User: The target is a bacterial 2-iminobutanoate/2-iminopropanoate deaminase: MEGASIERQTELVLEQMKLCLETVGSSLDDVLKSNVYCTSVDKFAAVNAVYSRYFPSDPPARIFVCVPAWPGPFDIEIDCVAAA

The starting nanobody, numbered sequentially along the chain: QVQLQESGGGLVQAGGSLRLSCAASGNIDNIFLTGWYRQAPGKERELVASIISNGSTYYADSVKGRFTISRDNAKNTVYLQMNSLKPEDTAVYYCAAIEVERDGNTYYDDGDRYYWGQGTQVTVSS

Here is the predicted structure of the unmutated complex.
């Protein structure tokens, strides 16, 4: 998804995370903390708009880290800690 | 503690304009994101527009080009200018703010520092 909008990239990352959680018998509702890594704070509003669709009512604790450069092709990465 | 007060809702004919205001008071120094959400009957609440502390904005596709979010730092107030209103824009509009703590390039959101206004009704007649 190189060249995709930040919104689309965020959606793909969150869908992949959701799938990984479901594969091990967990879900987004079991997430205790999420870590969001993005290349610019300017993208926060767009990222948050998509993110809030996946965590609409009881969002987990979150860090948002601005990392101006990294080796991957995407502008965003998300990982999490979830309850088993 | 953050308090949000919305105003500016009302009844308007299709094609008309309204401006919503969200005035923030209290311990507002750590507000990072202010947004407008809306909820129509029988629908889930959806994000309409948001603005972060550095001025960067987001708009839902359904309102892009018609709505403008802006901030007046002197009044601690965020505005939503709604132009070319459609019956589909009819909803209760909520102002929301997210408070974060910052340490360098890291922003911390504990999940419990979300603040909501009481909502203001916008009704667009055909």
């Amino acid at each position: 998804m190189e060249g995709a909008s930040i919104e689309r990239q965020t959606e793909l990352v969150l869908e992949q995370m959701k799938l990984c959680l479901e594969t091990v018998g967990s879900s987004l509702d079991d997430v205790l903390k999420s870590n969001v890594y993005c290349t610019s704070v300017d993208k926060f509003a767009a990222v948050n708009a998509v993110y809030s669709r996946y965590f609409p009512s009881d969002p987990p604790a979150r860090i948002f880290v601005c990392v101006p450069a990294w080796p991957g092709p995407f502008d965003i990465e998300i990982d999490c800690v979830a309850a088993a | 503690q953050v308090q949000l007060q919305e105003s500016g809702g009302g009844l308007v004919q299709a094609g008309g304009s309204l401006r919503l205001s969200c005035a923030a008071s209290g311990n507002i120094d750590n507000i990072f994101l202010t947004g407008w959400y809306r909820q129509a009957p029988g629908k889930e609440r959806e994000l309409v527009a948001s603005i972060i502390s550095n001025g960067s904005t987001y708009y839902a596709d359904s309102v892009k080009g018609r709505f403008t979010i802006s901030r007046d730092n002197a009044k601690n107030t965020v505005y939503l200018q709604m132009n070319s209103l459609k019956p589909e824009d009819t909803a209760v509009y909520y102002c929301a703010a997210i408070e974060v703590e910052r340490d360098g390039n890291t922003y911390y959101d504990d999940g419990d520092r979300y603040y909501w206004g009481q909502g203001t009704q916008v009704t667009v007649s055909s």

Expert: All structures and effects on binding described here come from computational prediction, not laboratory measurement.

User: What does I52L/Y107F/D109N do to the starting design?

Expert: In the nanobody's CDR2, Ile52 rests against target Asp42, Phe44 and Ala45. In CDR3, Tyr107 contacts target Val41 and Phe64, and Asp109 forms a salt bridge with target Arg62. These last two also make backbone hydrogen bonds, to Phe64 and Arg62 respectively.

Predicted binding is much weaker, with no reliable pose. Losing the charge pair may matter, but the three mutations cannot be separated. The starting design remains the parent, the best so far on which each new design is built.

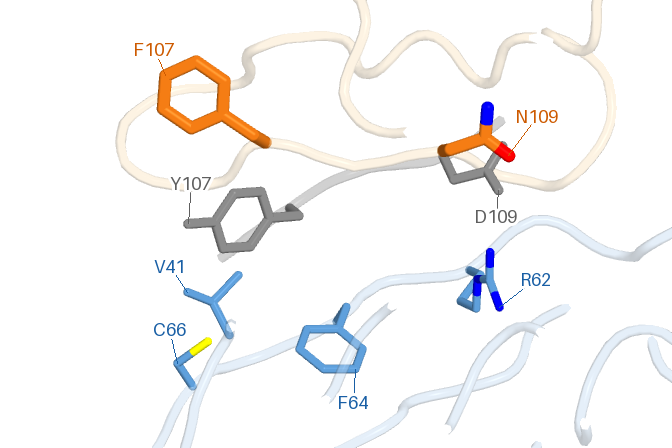
Y107F/D109N laid onto the parent's pose near target Val41, Arg62 and Phe64, with old side chains gray, new ones orange and target residues blue. In every panel, a dashed line is a polar contact in that particular model; the text goes by what most predictions agree on, which may be fewer bonds.

User: What about S50A?

Expert: Ser50 in CDR2 only grazes target Ala45. The design scores about level with the parent, which is kept. Ala50 is just as peripheral, so the hydroxyl seems dispensable. Nearby, binder Leu33 gains contact with Ala45, while Ile52 loses target Phe44 and Ala45.

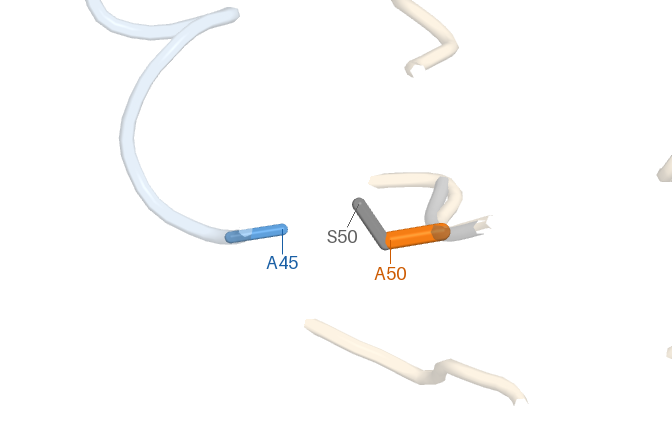
S50A beside target Ala45, with the old binder laid onto the new pose.

User: And T57V/N105W/D110F?

Expert: Thr57 in CDR2 and Asp110 in CDR3 brush target Ala45 and Ala61, respectively. Asn105 in CDR3 lies against target Cys66, their backbones hydrogen-bonded. This design comes out behind in the prediction and has no dependable pose. Two new aromatic side chains could crowd the interface, though no single mutation can be blamed.

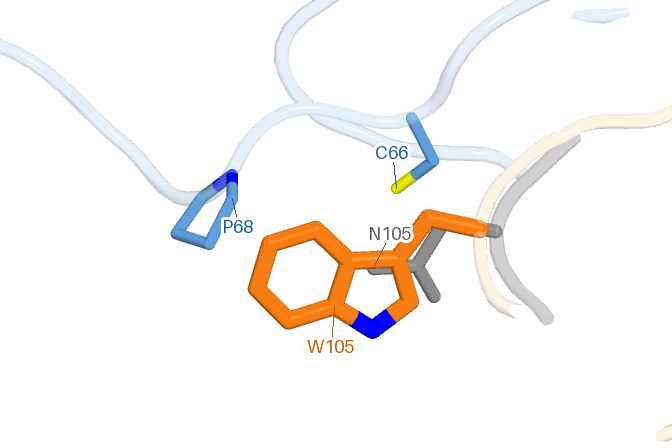
N105W near target Cys66 and Pro68.

User: How does I52R fare?

Expert: Binder Ile52 covers target Asp42, Phe44 and Ala45. With arginine, predicted binding is weaker and the pose becomes uncertain. Although Asp42 offers an opposite charge, a long, charged side chain probably fits poorly against the nonpolar Phe44 and Ala45.

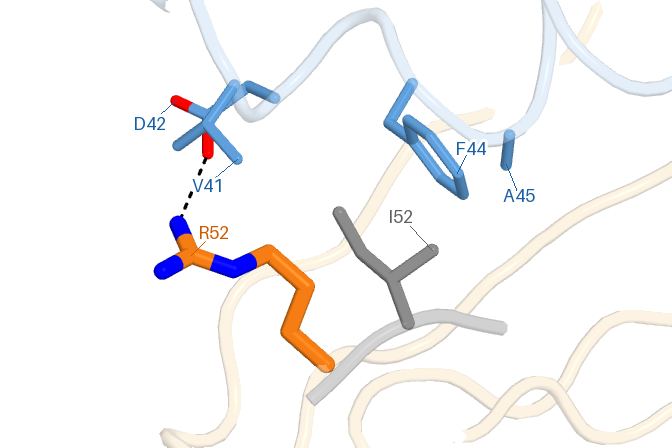
I52R among target Val41, Asp42, Phe44 and Ala45.

User: What happens with T57V/Y107S/G111D?

Expert: Binder Thr57 skims target Ala45, Gly111 in CDR3 skims target Pro59, and Tyr107 leans on target Val41 and Phe64. The design scores far below the parent, without a trustworthy pose. Serine would remove most of the nonpolar surface at 107, a plausible cost, but the other mutations may contribute.

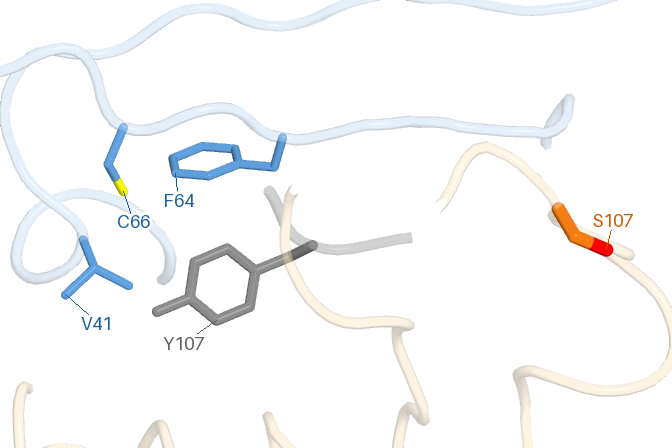
Y107S laid onto the parent's pose near target Val41, Phe64 and Cys66.

User: What does D109Y change?

Expert: Binder Asp109 holds target Arg62 through both a salt bridge and a backbone hydrogen bond. The mutant falls behind in the prediction, and its placement is unclear. Tyrosine is bulkier and neutral, so it likely forfeits a useful attraction to the arginine.

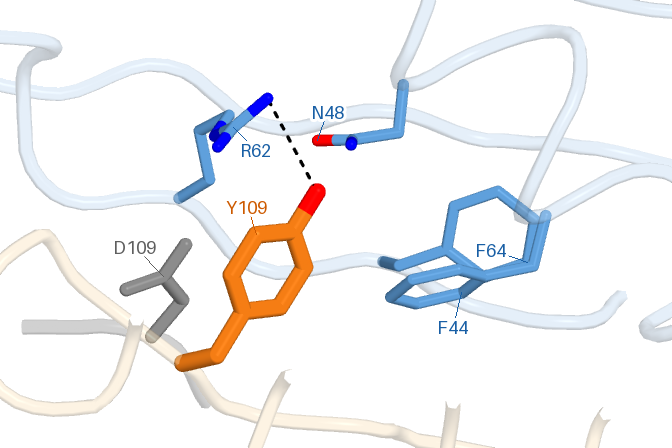
D109Y near target Phe44, Asn48, Arg62 and Phe64.

User: And its neighbor, with D110S?

Expert: Binder Asp110 makes only glancing contact with target Ala61. Predicted binding is stronger, so this design becomes the parent. Ser110 touches Ala61 just as lightly, and the contacts do not explain the gain. Shedding a charge with no apparent target partner is one possibility.

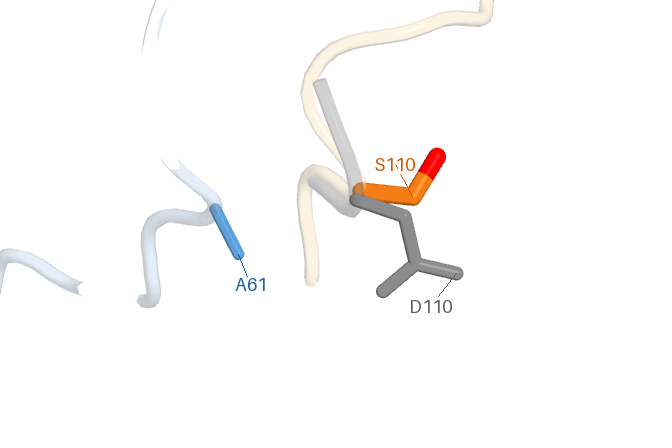
D110S beside target Ala61.

User: What does Y107I do?

Expert: Binder Tyr107 sits against target Val41 and Phe64, with a backbone hydrogen bond to the latter. The design comes out far ahead in the prediction and is the new parent. Ile107 keeps that bond and trades Val41 for target Phe44, so it now touches both phenylalanines. A compact, branched hydrophobe probably fits them better, and isoleucine also favors the extended backbone needed for pairing with a target strand.

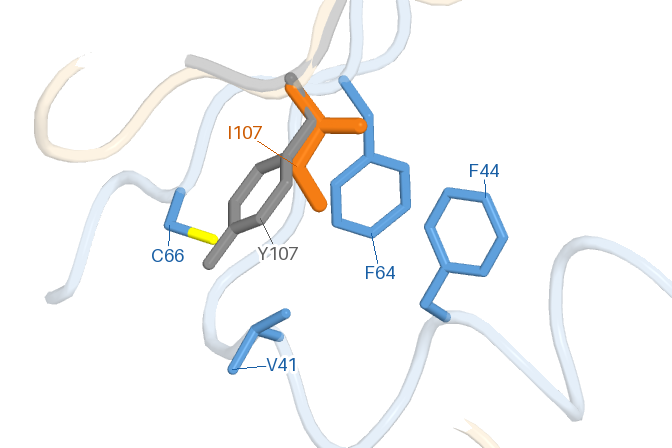
Y107I among target Val41, Phe44, Phe64 and Cys66.

User: How about N54R?

Expert: In this parent, Asn54 in CDR2 hydrogen-bonds to target Asp42. The mutant scores far below it. Arg54 forms a salt bridge with Asp42, but binder Ser56 loses its own hydrogen bond to that residue. The exchange may be unfavorable in this setting, though it hardly explains so large a drop.

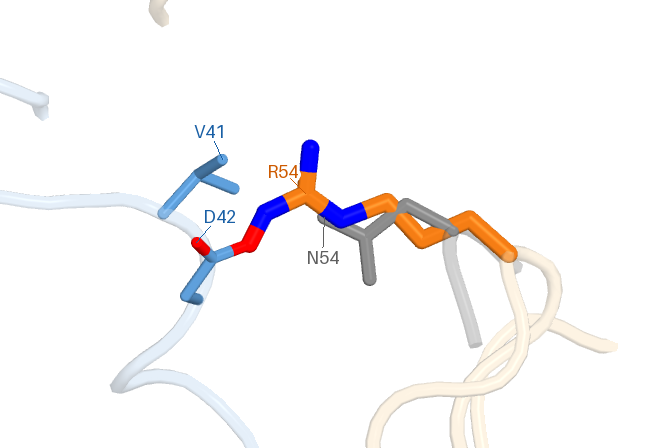
N54R near target Val41 and Asp42.

User: What about D29F?

Expert: Asp29 in CDR1 has no consistent contact with the target. Predicted binding is much weaker. Phe29 finds no steady partner either, while binder Ile52 slips off target Phe44. The effect is presumably indirect, perhaps through a change in loop shape.

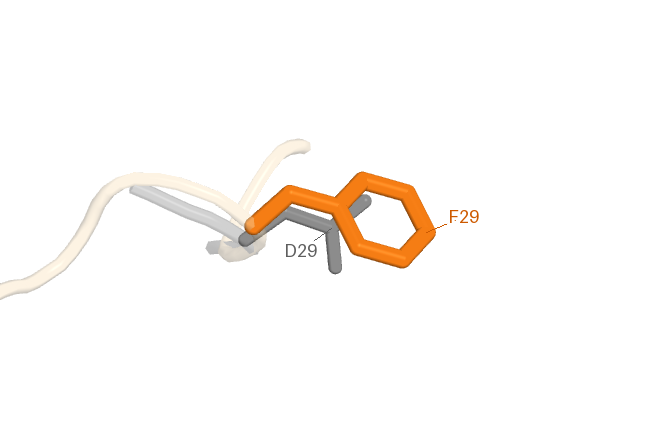
D29F, with no target residue close enough to be drawn.

User: What comes of L33V/S50Y/I98T?

Expert: Leu33 in CDR1 lies against target Phe44 and Asn48. Binder Ser50 grazes target Ala45, and Ile98 in CDR3 grazes target Asn48 and Arg62. The prediction puts this design far behind, with no credible pose. Valine may fall short of the target helix, or tyrosine may crowd it, but neither is isolated here.

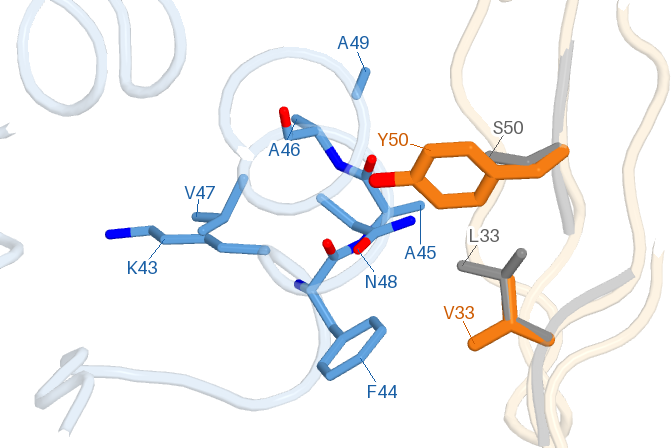
L33V/S50Y laid onto the parent's pose near target Phe44, Ala45 and Asn48.

User: And F32I?

Expert: Phe32 in CDR1 presses against target Phe44. With isoleucine, predicted binding is far weaker. Ile32 still reaches Phe44, but binder Ile52 loses contact with target Val41. The broad aromatic ring may fill this space and support its neighbors in a way isoleucine cannot.

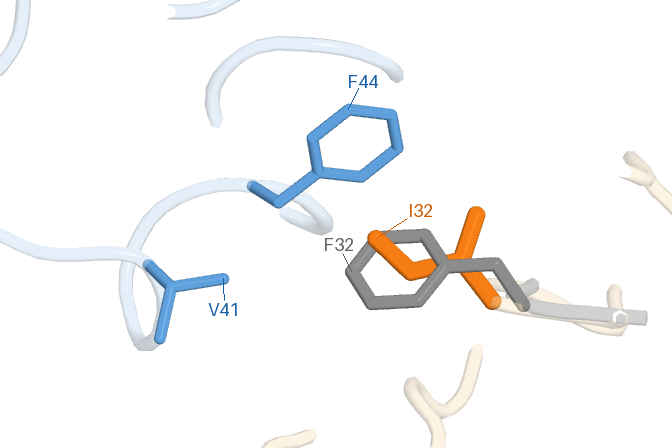
F32I near target Val41 and Phe44.

User: How does R102Y compare?

Expert: Arg102 in CDR3 only brushes target Val41. The design scores well below the parent. Tyr102 settles against Val41, but the pose shifts. Binder Phe32 leaves target Phe44, Leu33 leaves target Asn48, and framework Leu47 moves from target Ala49 to Ala45 and Ala46. In this setting, the added contact seems to come at the expense of established ones.

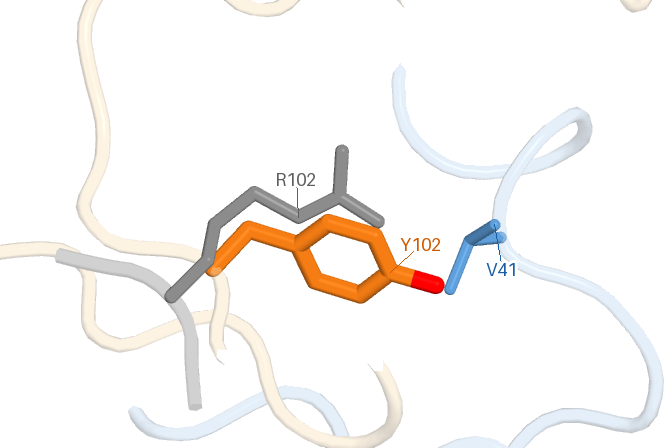
R102Y beside target Val41.

User: What about N105Y/I107Y/Y114Q?

Expert: Binder Asn105 pairs with the backbone of target Cys66, and Ile107 touches target Phe44 and Phe64. Tyr114 in CDR3 rests on target Pro59 and hydrogen-bonds to target Arg62. Together, the mutations make predicted binding much weaker. The backbone bonds survive, but Tyr107 exchanges Phe44 for target Val41 and Cys66, and Gln114 loses the Arg62 bond and scarcely reaches Pro59. Undoing Y107I is a likely contributor, though not necessarily the only one.

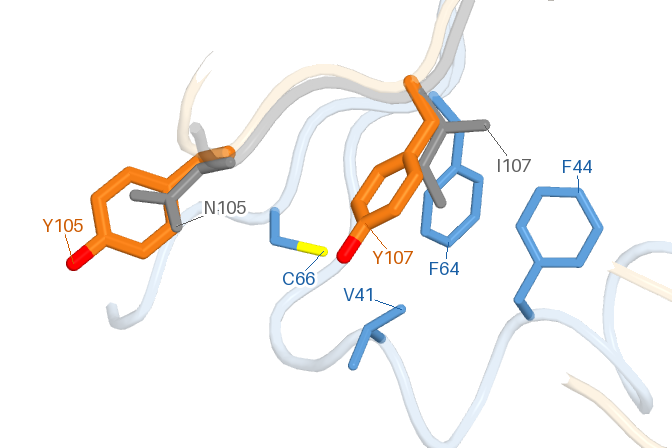
N105Y/I107Y near target Val41, Phe44, Phe64 and Cys66.

User: What does D109G do?

Expert: Binder Asp109 lies along target Arg62, making the salt bridge and backbone bond. Glycine leaves the design far behind in the prediction, with no settled pose. It removes the charge and may loosen the loop. Every replacement tried here loses the pose, suggesting that the acidic side chain is an anchor.

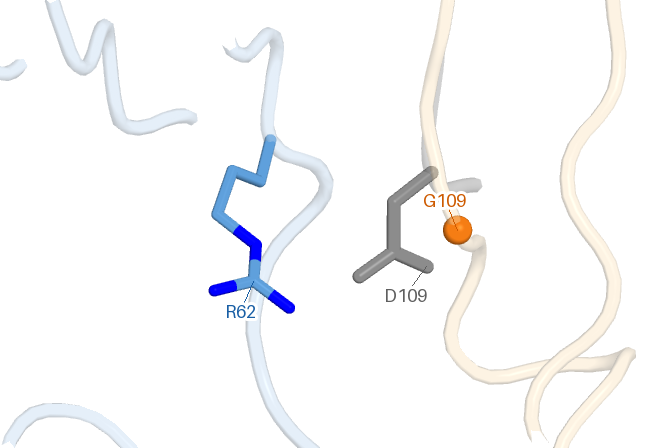
D109G laid onto the parent's pose beside target Arg62.

User: And N54R/R102Y/Y114R?

Expert: Binder Asn54 hydrogen-bonds to target Asp42, Arg102 skims target Val41, and Tyr114 contacts target Pro59 and Arg62. This design scores above the parent and replaces it.

Arg54 forms a salt bridge with Asp42, and Tyr102 lies against Val41. Binder Asn105 gains another hydrogen bond to the backbone of target Cys66, while Leu33 loses target Asn48. Arg114 sits near the like-charged Arg62, which would normally be unfavorable. Since N54R and R102Y each did much worse alone, the mutations appear to depend on one another. The contacts do not show how, and Y114R is never tried alone.

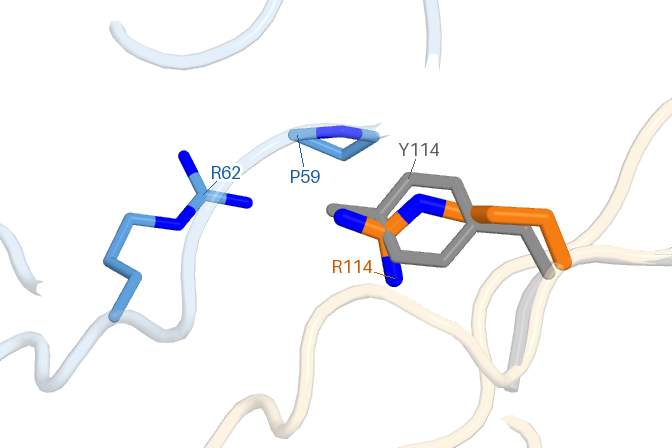
Y114R near target Pro59 and Arg62.

User: What happens with R54W?

Expert: Binder Arg54 now pairs its charge with target Asp42. Predicted binding is weaker with tryptophan. Trp54 touches target Val41 and hydrogen-bonds to Asp42, but the salt bridge is gone, as is binder Asn105's extra bond to target Cys66. The charge pair seems useful in this parent, although arginine did not help on its own earlier.

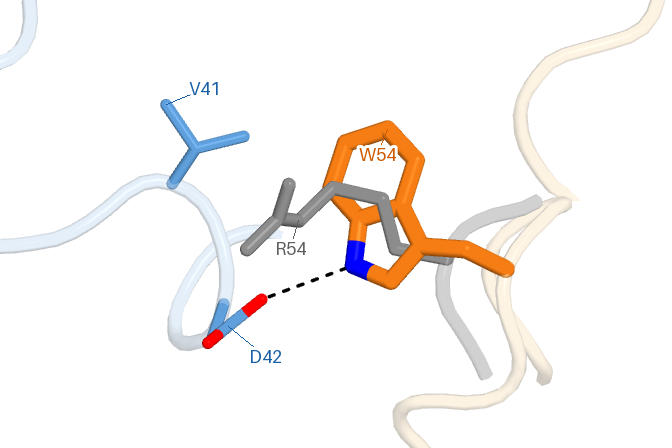
R54W near target Val41 and Asp42.

User: How does I107Y fare by itself?

Expert: Binder Ile107 contacts target Phe44 and Phe64. The prediction places the mutant far behind. Tyr107 keeps its backbone bond to Phe64 but swaps Phe44 for target Val41. Binder Tyr102 loses Val41, and Asn105 loses both hydrogen bonds to target Cys66. The larger ring probably displaces its CDR3 neighbors, reinforcing the preference for isoleucine.

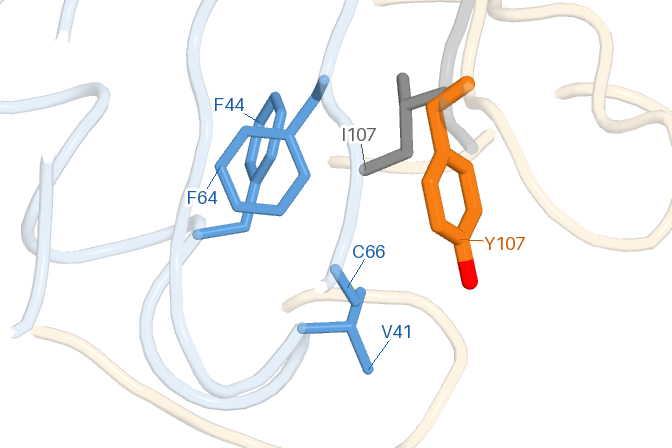
I107Y among target Val41, Phe44, Phe64 and Cys66.

User: And I52T?

Expert: In this parent, binder Ile52 nestles against target Val41, Phe44 and Ala45. Predicted binding is essentially unchanged, and the parent stays. Thr52 only grazes Phe44 and Ala45, but binder Arg54 picks up Val41 and Leu33 regains target Asn48, which may compensate. Snug contact at 52 therefore seems optional here.

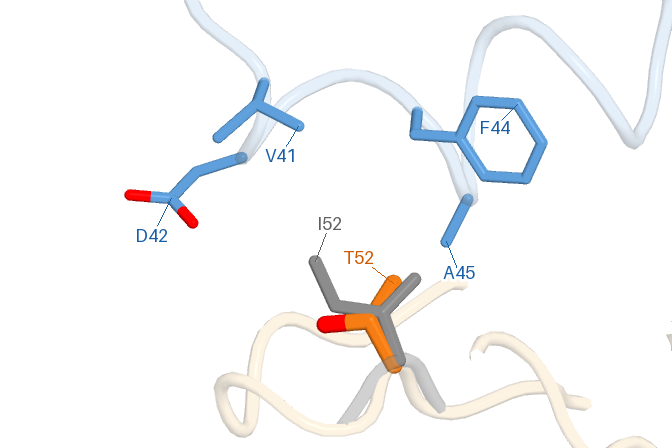
I52T near target Val41, Asp42, Phe44 and Ala45.

User: Which design is best overall?

Expert: The best carries N54R/R102Y/Y107I/D110S/Y114R. It has a confidently modelled interface, and its predicted binding is much stronger than the starting design's.

Its sequence is: QVQLQESGGGLVQAGGSLRLSCAASGNIDNIFLTGWYRQAPGKERELVASIISRGSTYYADSVKGRFTISRDNAKNTVYLQMNSLKPEDTAVYYCAAIEVEYDGNTIYDSGDRRYWGQGTQVTVSS

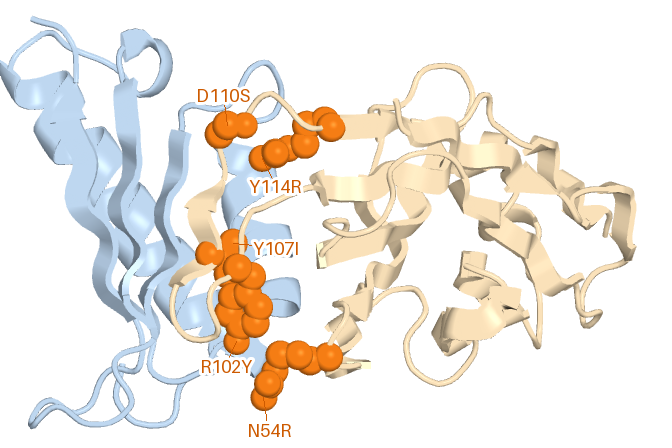
The final complex, with the target pale blue, the nanobody pale orange and side chains that differ from the start as orange spheres.

User: What does this target want from a binder?

Expert: The predictions favor a CDR3 that runs along the target's strand, with binder residues 105, 107 and 109 pairing with the backbone of target Cys66, Phe64 and Arg62. The clearest side-chain preferences are a branched hydrophobe, isoleucine, at 107 against target Phe44 and Phe64, aspartate at 109 opposite Arg62, and an aromatic ring at 32 against Phe44. Serine is preferred to aspartate at 110.

Binder Leu33, Leu47, Ile52 and Tyr58 cover the helical surface around target Phe44, Ala45 and Ala49, though Leu47 and Tyr58 are never varied and threonine is tolerated at 52. Arg54 at target Asp42 and Tyr102 at target Val41 are favored only as a set with Arg114.

The predictions argue against tyrosine at 107, arginine at 52, phenylalanine at 29 and giving up the acid at 109. They also caution against judging a mutation by one new contact, since a salt bridge or an added ring can cost interactions elsewhere.